Side-chain changes in a nanobody modelled against a Salinibacter ruber helix-turn-helix protein

The surface covered by the nanobody spanned several helices and loops of its target, a helix-turn-helix domain protein from Salinibacter ruber. It combined a hydrophobic patch, exposed backbone and charged side chains around the rim.

Target sequence: MITGPLVPGLLTFLPSPTETMNTDITESSGNVFRDLGFDGGEAESLRVRARLMAPLERFLRKQGITQAEAADGLDTTQARISALMNGKIQAFSIDALINMLDRAGLEVDVNVRPKNT

Starting nanobody: QVQLQESGGGLVQAGGSLRLSCAASGTTYGIFIAGWYRQAPGKEREFVATILSAGSTKYADSVKGRFTISRDNAKNTVYLQMNSLKPEDTAVYYCAVATLGDLNKLYWGQGTQVTVSS

Co-folded model of the target and the binder:
């Protein structure tokens, strides 16, 4: 299908929620924290932390190990692994997430661009 | 796929209270943010309240002090306690969540009607 939201004049007819009998889905503006009422640097910090946590959570799921085993492997506590798996983004600093990713053998690339790109 | 079921809406007199619930299922990923929006007839959908997994909250100015958002992680459920209701609060209320499974998607419930009579 090549008729995505890039077609002029069609953008106003994109379904934003409603066309199923189930839960509706919308694409985020690029920052769900802004979409749901956070702003400024707080929303951006939360977005960056979520982007670091998601691949770490996926990595741990693929290992098929217990939270206790994951805690040992990442040199942290089971309580911290539980917080990660439950999406408690505010419980983690960016530094902490980078250290955990490194211990998991995951490398982080950082790109910064103007917001209007 | 994430499924959201809202409940608790209804008709209430001004000054009364309602408690909305939003139960999430169909995902093993953590829900890192959840919130409530509302839409009155002929108006755009409006932010009401948001809660993060760790318990931090945000509220629209129009509901501060009257509405309280909370969550029960064991039940994977988000609540909105609405007190001191006003006719202006009349709207369809929608629950919204995002999960670590896809940071670019917001999932929305079907909505529950709240009607506040004077």
């Amino acid at each position: 299908m090549i008729t995505g939201p890039l077609v002029p004049g069609l953008l106003t007819f994109l379904p934003s929620p409603t066309e199923t009998m189930n839960t509706d889905i919308t694409e985020s503006s690029g920052n769900v924290f802004r979409d749901l009422g956070f702003d400024g640097g707080e929303a951006e910090s939360l977005r960056v932390r979520a982007r670091l946590m998601a691949p770490l959570e996926r990595f741990l799921r693929k290992q098929g190990i217990t939270q206790a085993e994951a805690a040992d492997g990442l040199d942290t506590t089971q309580a911290r692994i539980s917080a990660l798996m439950n999406g408690k983004i505010q419980a983690f600093s960016i530094d902490a997430l980078i250290n955990m990713l490194d211990r998991a053998g995951l490398e982080v690339d950082v790109n910064v661009r103007p917001k209007n790109t | 796929q994430v499924q959201l079921q809202e409940s608790g809406g209804g008709l209430v007199q001004a000054g009364g209270s309602l408690r909305l619930s939003c139960a999430a299922s169909g995902t093993t990923y953590g829900i890192f943010i959840a919130g409530w929006y509302r839409q009155a007839p002929g108006k755009e959908r409006e932010f009401v309240a948001t809660i993060l997994s760790a318990g931090s909250t945000k509220y629209a100015d129009s509901v501060k002090g009257r509405f309280t958002i909370s969550r029960d992680n064991a039940k994977n459920t988000v609540y909105l306690q609405m007190n001191s209701l006003k006719p202006e609060d009349t709207a369809v209320y929608y629950c919204a969540v995002a999960t670590l499974g896809d940071l670019n998607k917001l999932y929305w419930g079907q909505g529950t009607q709240v009607t506040v009579s004077s």

All structures and outcomes below came from a structural model and remain plausible but untested predictions. Residues were numbered sequentially along each chain, not by an antibody convention. Every trial changed the nanobody and was compared with the incumbent, the best design up to that point.

Trial 1 changed threonine 28 to glutamine in CDR1 and serine 53 to histidine in CDR2. Thr28 had hydrogen-bonded to target Arg61 through backbone and side chain, while Ser53 had bonded to the backbone of target Asn86 and rested on Lys88. The pair scored level with the starting design, which remained the incumbent. Gln28 kept the backbone bond but otherwise only packed against Arg61, and His53 kept its bond while lying along target Asn86, Gly87 and Lys88. Gains and losses may have cancelled.

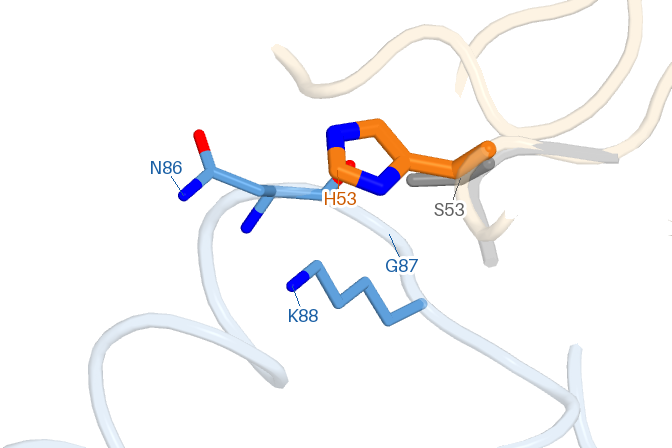
Serine 53 to histidine beside target Asn86, Gly87 and Lys88, with the old side chain gray, the new one orange and target residues blue. The close-ups each come from a single predicted structure, whose polar contacts are dashed; a bond that most other predictions lack is treated as absent in the text.

Trial 2 changed alanine 34 to threonine, at a CDR1 position with no lasting target contact. The calculation favored the change, and it was carried forward. Thr34 made no steady contact either, but binder Ser53 exchanged its packing on target Lys88 for hydrogen bonds to the backbone of Gly87 and Lys88. The benefit was probably indirect, perhaps through the positioning of the binding loops.

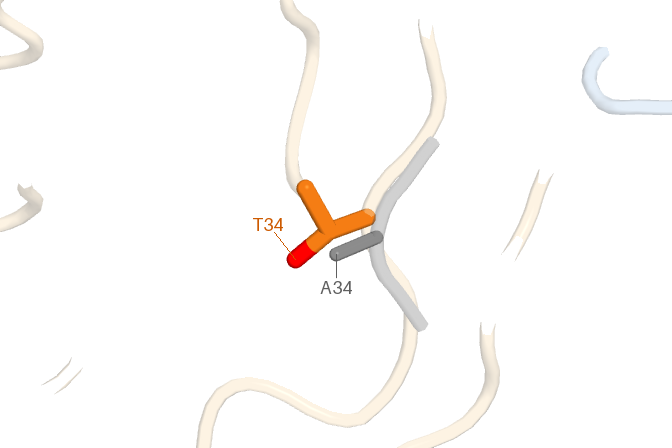
Alanine 34 to threonine, with no target residue near enough to be drawn.

Trial 3 changed glycine 30 to tyrosine in CDR1, where the glycine had only grazed target Glu57, Met85, Asn86 and Gly87. The variant scored below the incumbent. The ring packed on target Met85 and Asn86, but binder Ser53 lost its bond to the Lys88 backbone. The added bulk, or the loss of glycine's backbone freedom, may have cost more than the packing returned.

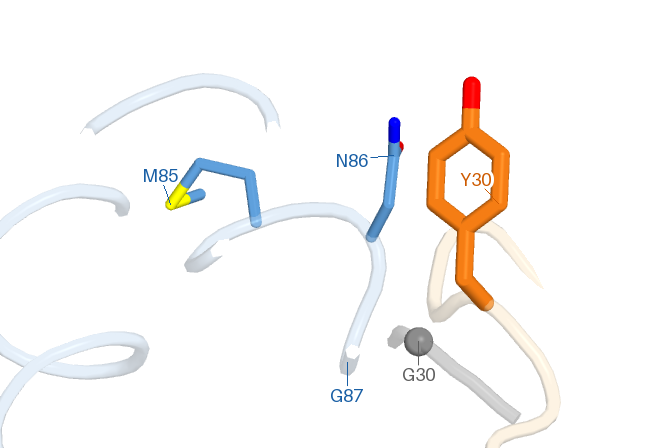
Glycine 30 to tyrosine near target Met85, Asn86 and Gly87.

Trial 4 changed isoleucine 31 to leucine, at a CDR1 position in marginal contact with target Asn86. This was predicted to destabilize the complex. Leucine was just as remote, and packing actually increased elsewhere, including between binder Leu100 and target Ala50. The contacts did not explain the result.

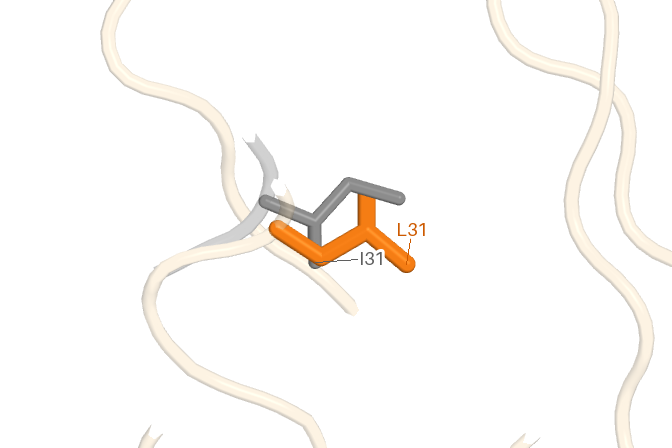
Isoleucine 31 to leucine, with the old binder laid onto the new pose and no target residue in drawing range.

Trial 5 changed lysine 58 to serine in CDR2. The lysine had packed on target Phe38 and formed a salt bridge with Glu42. The calculation disfavored the change. Serine still met Phe38 and bonded to the backbone of target Gly37, but the salt bridge was gone and binder Leu106 left target Asp35. A short, neutral side chain apparently could not replace the charge pair.

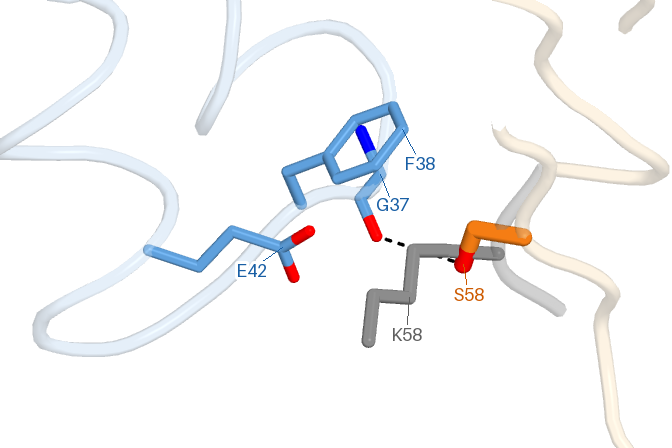
Lysine 58 to serine with target Gly37, Phe38 and Glu42.

Trial 6 combined isoleucine 33 to leucine in CDR1 with alanine 54 to glycine in CDR2. Ile33 had packed on target Phe33, Leu36 and Phe38, whereas binder Ala54 had only brushed target Lys88 and Gln90. Together they scored below the incumbent. Leu33 traded Phe38 for target Val32, and Gly54 stayed in faint contact with Lys88 alone. Isoleucine's branching may have fitted the hydrophobic patch better, though the changes were not separated.

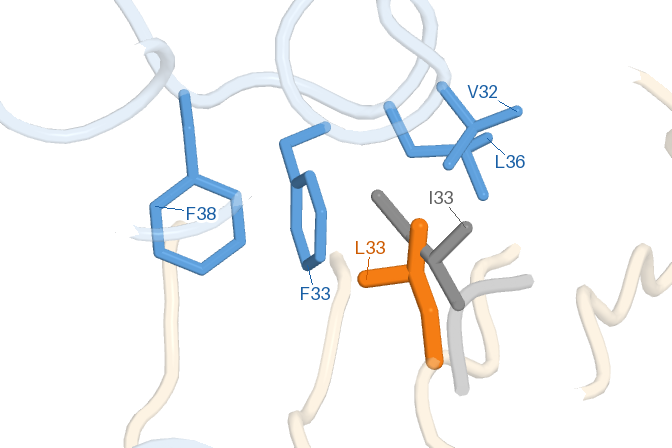
Isoleucine 33 to leucine among target Val32, Phe33, Leu36 and Phe38.

Trial 7 changed isoleucine 31 to phenylalanine, replacing the side chain that skimmed target Asn86. It was disfavored by the calculation. The ring found no steady partner, although binder Leu100 gained packing on target Ala50 and Met53. As with leucine, the interface offered no clear reason.

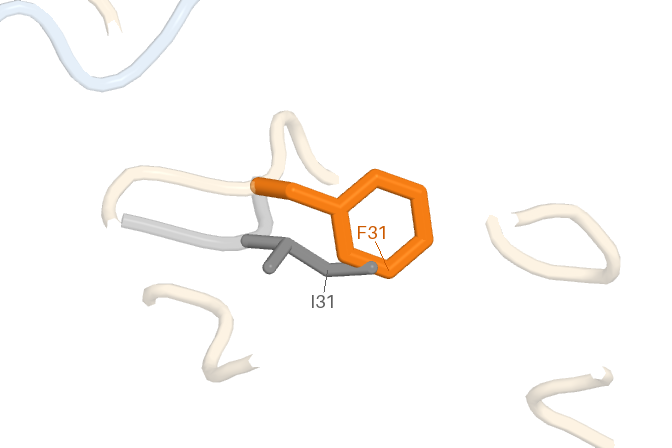
Isoleucine 31 to phenylalanine, with no target residue close enough to show.

Trial 8 changed threonine 28 to arginine and tyrosine 29 to phenylalanine in CDR1. Thr28 had hydrogen-bonded to target Arg61, and Tyr29 had packed on target Glu57 and Arg61. The pair was predicted to destabilize the complex. Phe29 preserved that packing, while Arg28 kept only the backbone bond and brought a positive charge close to Arg61. Repulsion was a likely contributor, but the missing tyrosine hydroxyl could also have mattered.

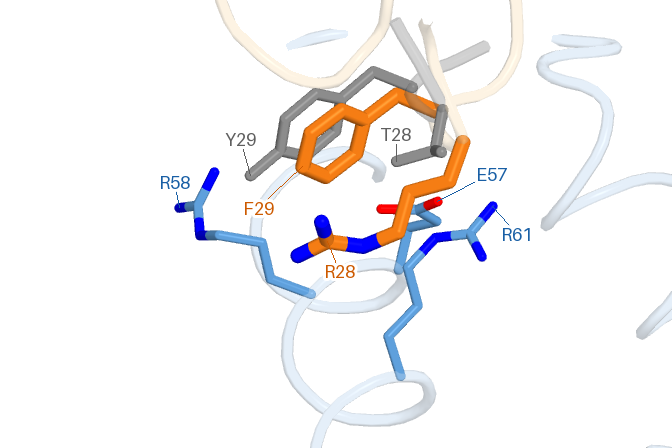
Threonine 28 to arginine and tyrosine 29 to phenylalanine near target Glu57, Arg58 and Arg61.

Trial 9 paired serine 53 to threonine with tyrosine 107 to threonine in CDR3. Ser53 had bonded to the target backbone at Asn86, Gly87 and Lys88, and Tyr107 had lain on target Thr23 and Ile25. The variant scored below the incumbent. Thr53 merely packed on Lys88, Thr107 had no lasting contact, and binder Thr28 lost its bonds to target Arg61. With losses so widely spread, either change could have been responsible.

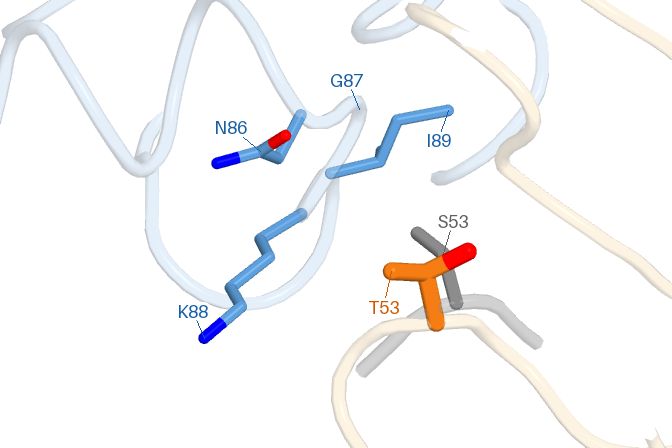
Serine 53 to threonine beside target Asn86, Gly87, Lys88 and Ile89.

Trial 10 changed tyrosine 29 to serine and, in CDR3, leucine 103 to proline. Tyr29 had rested on target Glu57 and Arg61, and Leu103 on target Ala50, Arg51 and Ala54. The pair was predicted to stabilize the complex, and both changes entered the incumbent. Ser29 hydrogen-bonded to Glu57, and Pro103 kept the leucine's partners. Binder Phe32 gained target Ala50 and binder Leu100 gained Met53, although packing on target Phe38 thinned and Thr28 lost its side-chain bond to Arg61. The new hydrogen bond, a stiffer CDR3 or both may have helped.

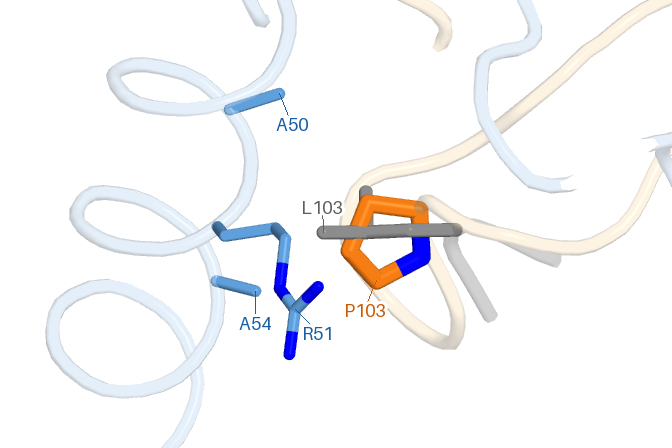
Leucine 103 to proline against target Ala50, Arg51 and Ala54.

Trial 11 changed asparagine 104 to tryptophan in CDR3, where the asparagine had made a backbone-to-backbone hydrogen bond with target Ser28. The calculation strongly disfavored it. Tryptophan lost the bond and only grazed target Ser28 and Val32, while binder Pro103 came away from target Ala50 and Arg51. The large ring probably displaced this part of the loop.

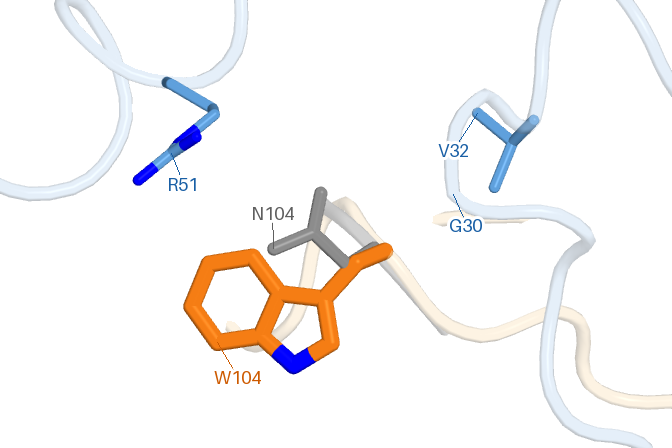
Asparagine 104 to tryptophan near target Gly30, Val32 and Arg51.

Trial 12 changed phenylalanine 32 to tyrosine in CDR1 and tyrosine 107 to phenylalanine. Phe32 had sat among target Val32, Phe33, Ala50, Gly87 and Ile89, and Tyr107 now packed only on target Ile25. The combination scored below the incumbent. Both new rings kept those partners, but binder Pro103 lost target Ala50 and Arg51, and binder Leu106 lost Val32. A hydroxyl in the nonpolar pocket around position 32 was a plausible cause, though it was not tested alone.

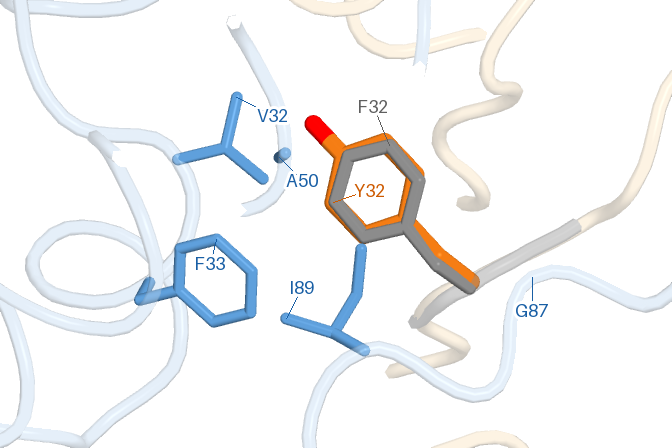
Phenylalanine 32 to tyrosine among target Val32, Phe33, Ala50, Gly87 and Ile89.

Trial 13 changed isoleucine 31 to arginine. In this incumbent the isoleucine lightly touched target Asn86 and Gly87. The change was disfavored by the calculation. Arginine scarcely reached Asn86, and binder Thr28 regained a bond to target Arg61, so contacts again gave no explanation. Isoleucine may instead have supported the shape of CDR1.

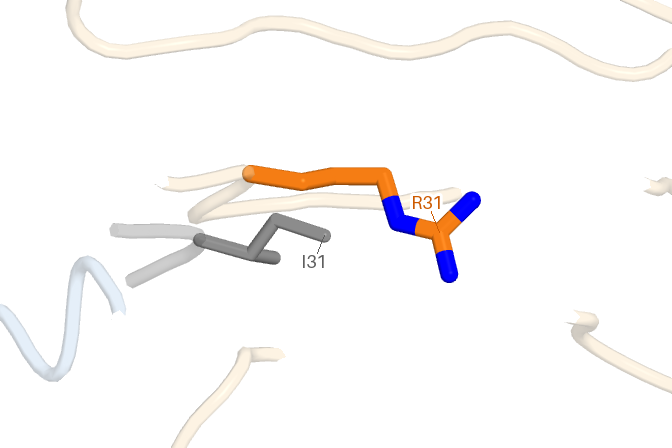
Isoleucine 31 to arginine, with no target residue near enough to appear.

Trial 14 changed phenylalanine 32 to lysine, replacing the ring held by target Val32, Phe33, Ala50, Gly87 and Ile89. It scored far below the incumbent, and the model could not place the nanobody reliably. No new contacts could be assigned, but burying a charge in place of an aromatic ring would be expected to cost a great deal.

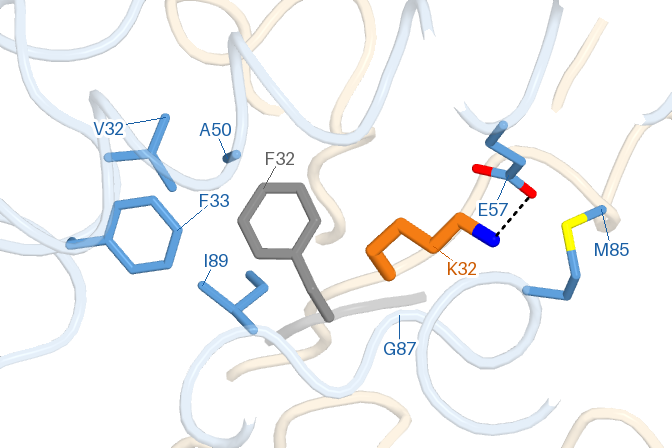
Phenylalanine 32 to lysine, with target residues including Val32, Phe33, Ala50 and Ile89.

Trial 15 combined alanine 54 to glycine with asparagine 104 to aspartate. Binder Ala54 had by now packed on target Lys88, and Asn104 had its backbone bond to target Ser28. The calculation favored the pair, and both were carried forward. Asp104 gave up that bond and formed a salt bridge with target Arg51, while Gly54 made only faint contact with Lys88. Binder Ile33 regained target Phe38, and Tyr107 left target Ile25. The salt bridge was the likeliest source of the gain, although neither change was isolated.

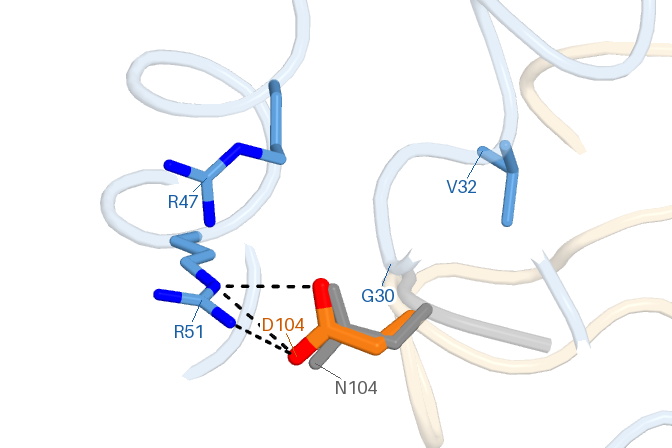
Asparagine 104 to aspartate with target Gly30, Val32, Arg47 and Arg51.

Trial 16 changed glycine 35 to tyrosine at the end of CDR1, where the glycine had lain just within reach of target Leu36. This was predicted to destabilize the complex severely, and no dependable binding pose emerged. The glycine probably left room for Leu36, which neighboring binder side chains enclosed, and a ring would have crowded that space.

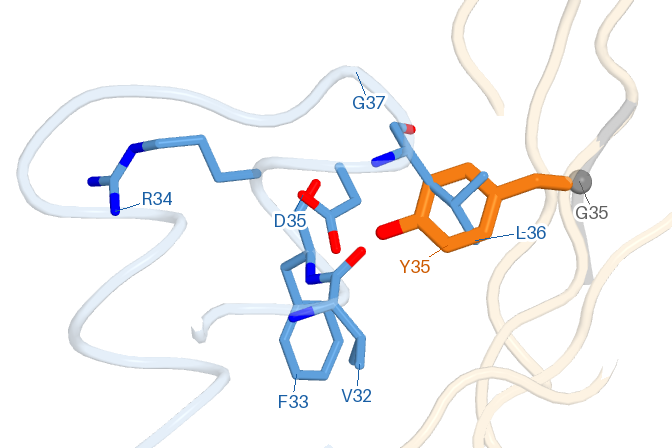
Glycine 35 to tyrosine, laid onto the earlier design's pose, with target residues Val32 through Gly37.

The best design overall was that of trial 15, carrying Ser29, Thr34, Gly54, Pro103 and Asp104. It scored far above the starting nanobody, and its interface was predicted with confidence.

Final nanobody: QVQLQESGGGLVQAGGSLRLSCAASGTTSGIFITGWYRQAPGKEREFVATILSGGSTKYADSVKGRFTISRDNAKNTVYLQMNSLKPEDTAVYYCAVATLGDPDKLYWGQGTQVTVSS

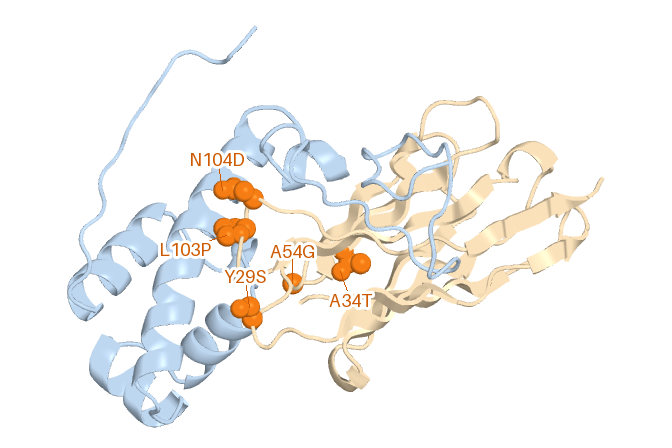
The final complex, with the target pale blue, the binder pale orange and side chains that differ from the start as orange spheres.

Overall, the predictions favored a closely fitted hydrophobic center. Binder Phe32 supplied a nonpolar ring for the pocket lined by target Val32, Phe33, Ala50 and Ile89. Binder Ile33, Tyr37, Phe47, Leu52 and Leu106 covered the patch formed by target Phe33, Leu36 and Phe38, while Leu100 and Pro103 lay along the target helix from Ala50 to Glu57.

At the rim, the favored designs offered matching charges and small polar groups. Binder Lys58 paired with target Glu42 and binder Asp104 with target Arg51, while binder Ser29 bonded to target Glu57 and binder Ser53 to the backbone of target Asn86. Threonine at binder position 34 and isoleucine at 31 were preferred despite little or no contact.

The predictions argued against bulky rings at binder positions 30, 35 and 104, a charge at 32, and removal of the charge at 58. Paired changes argued more tentatively against a hydroxyl at 32, leucine at 33 and a positive charge beside target Arg61. Added packing alone did not reliably make a design score higher.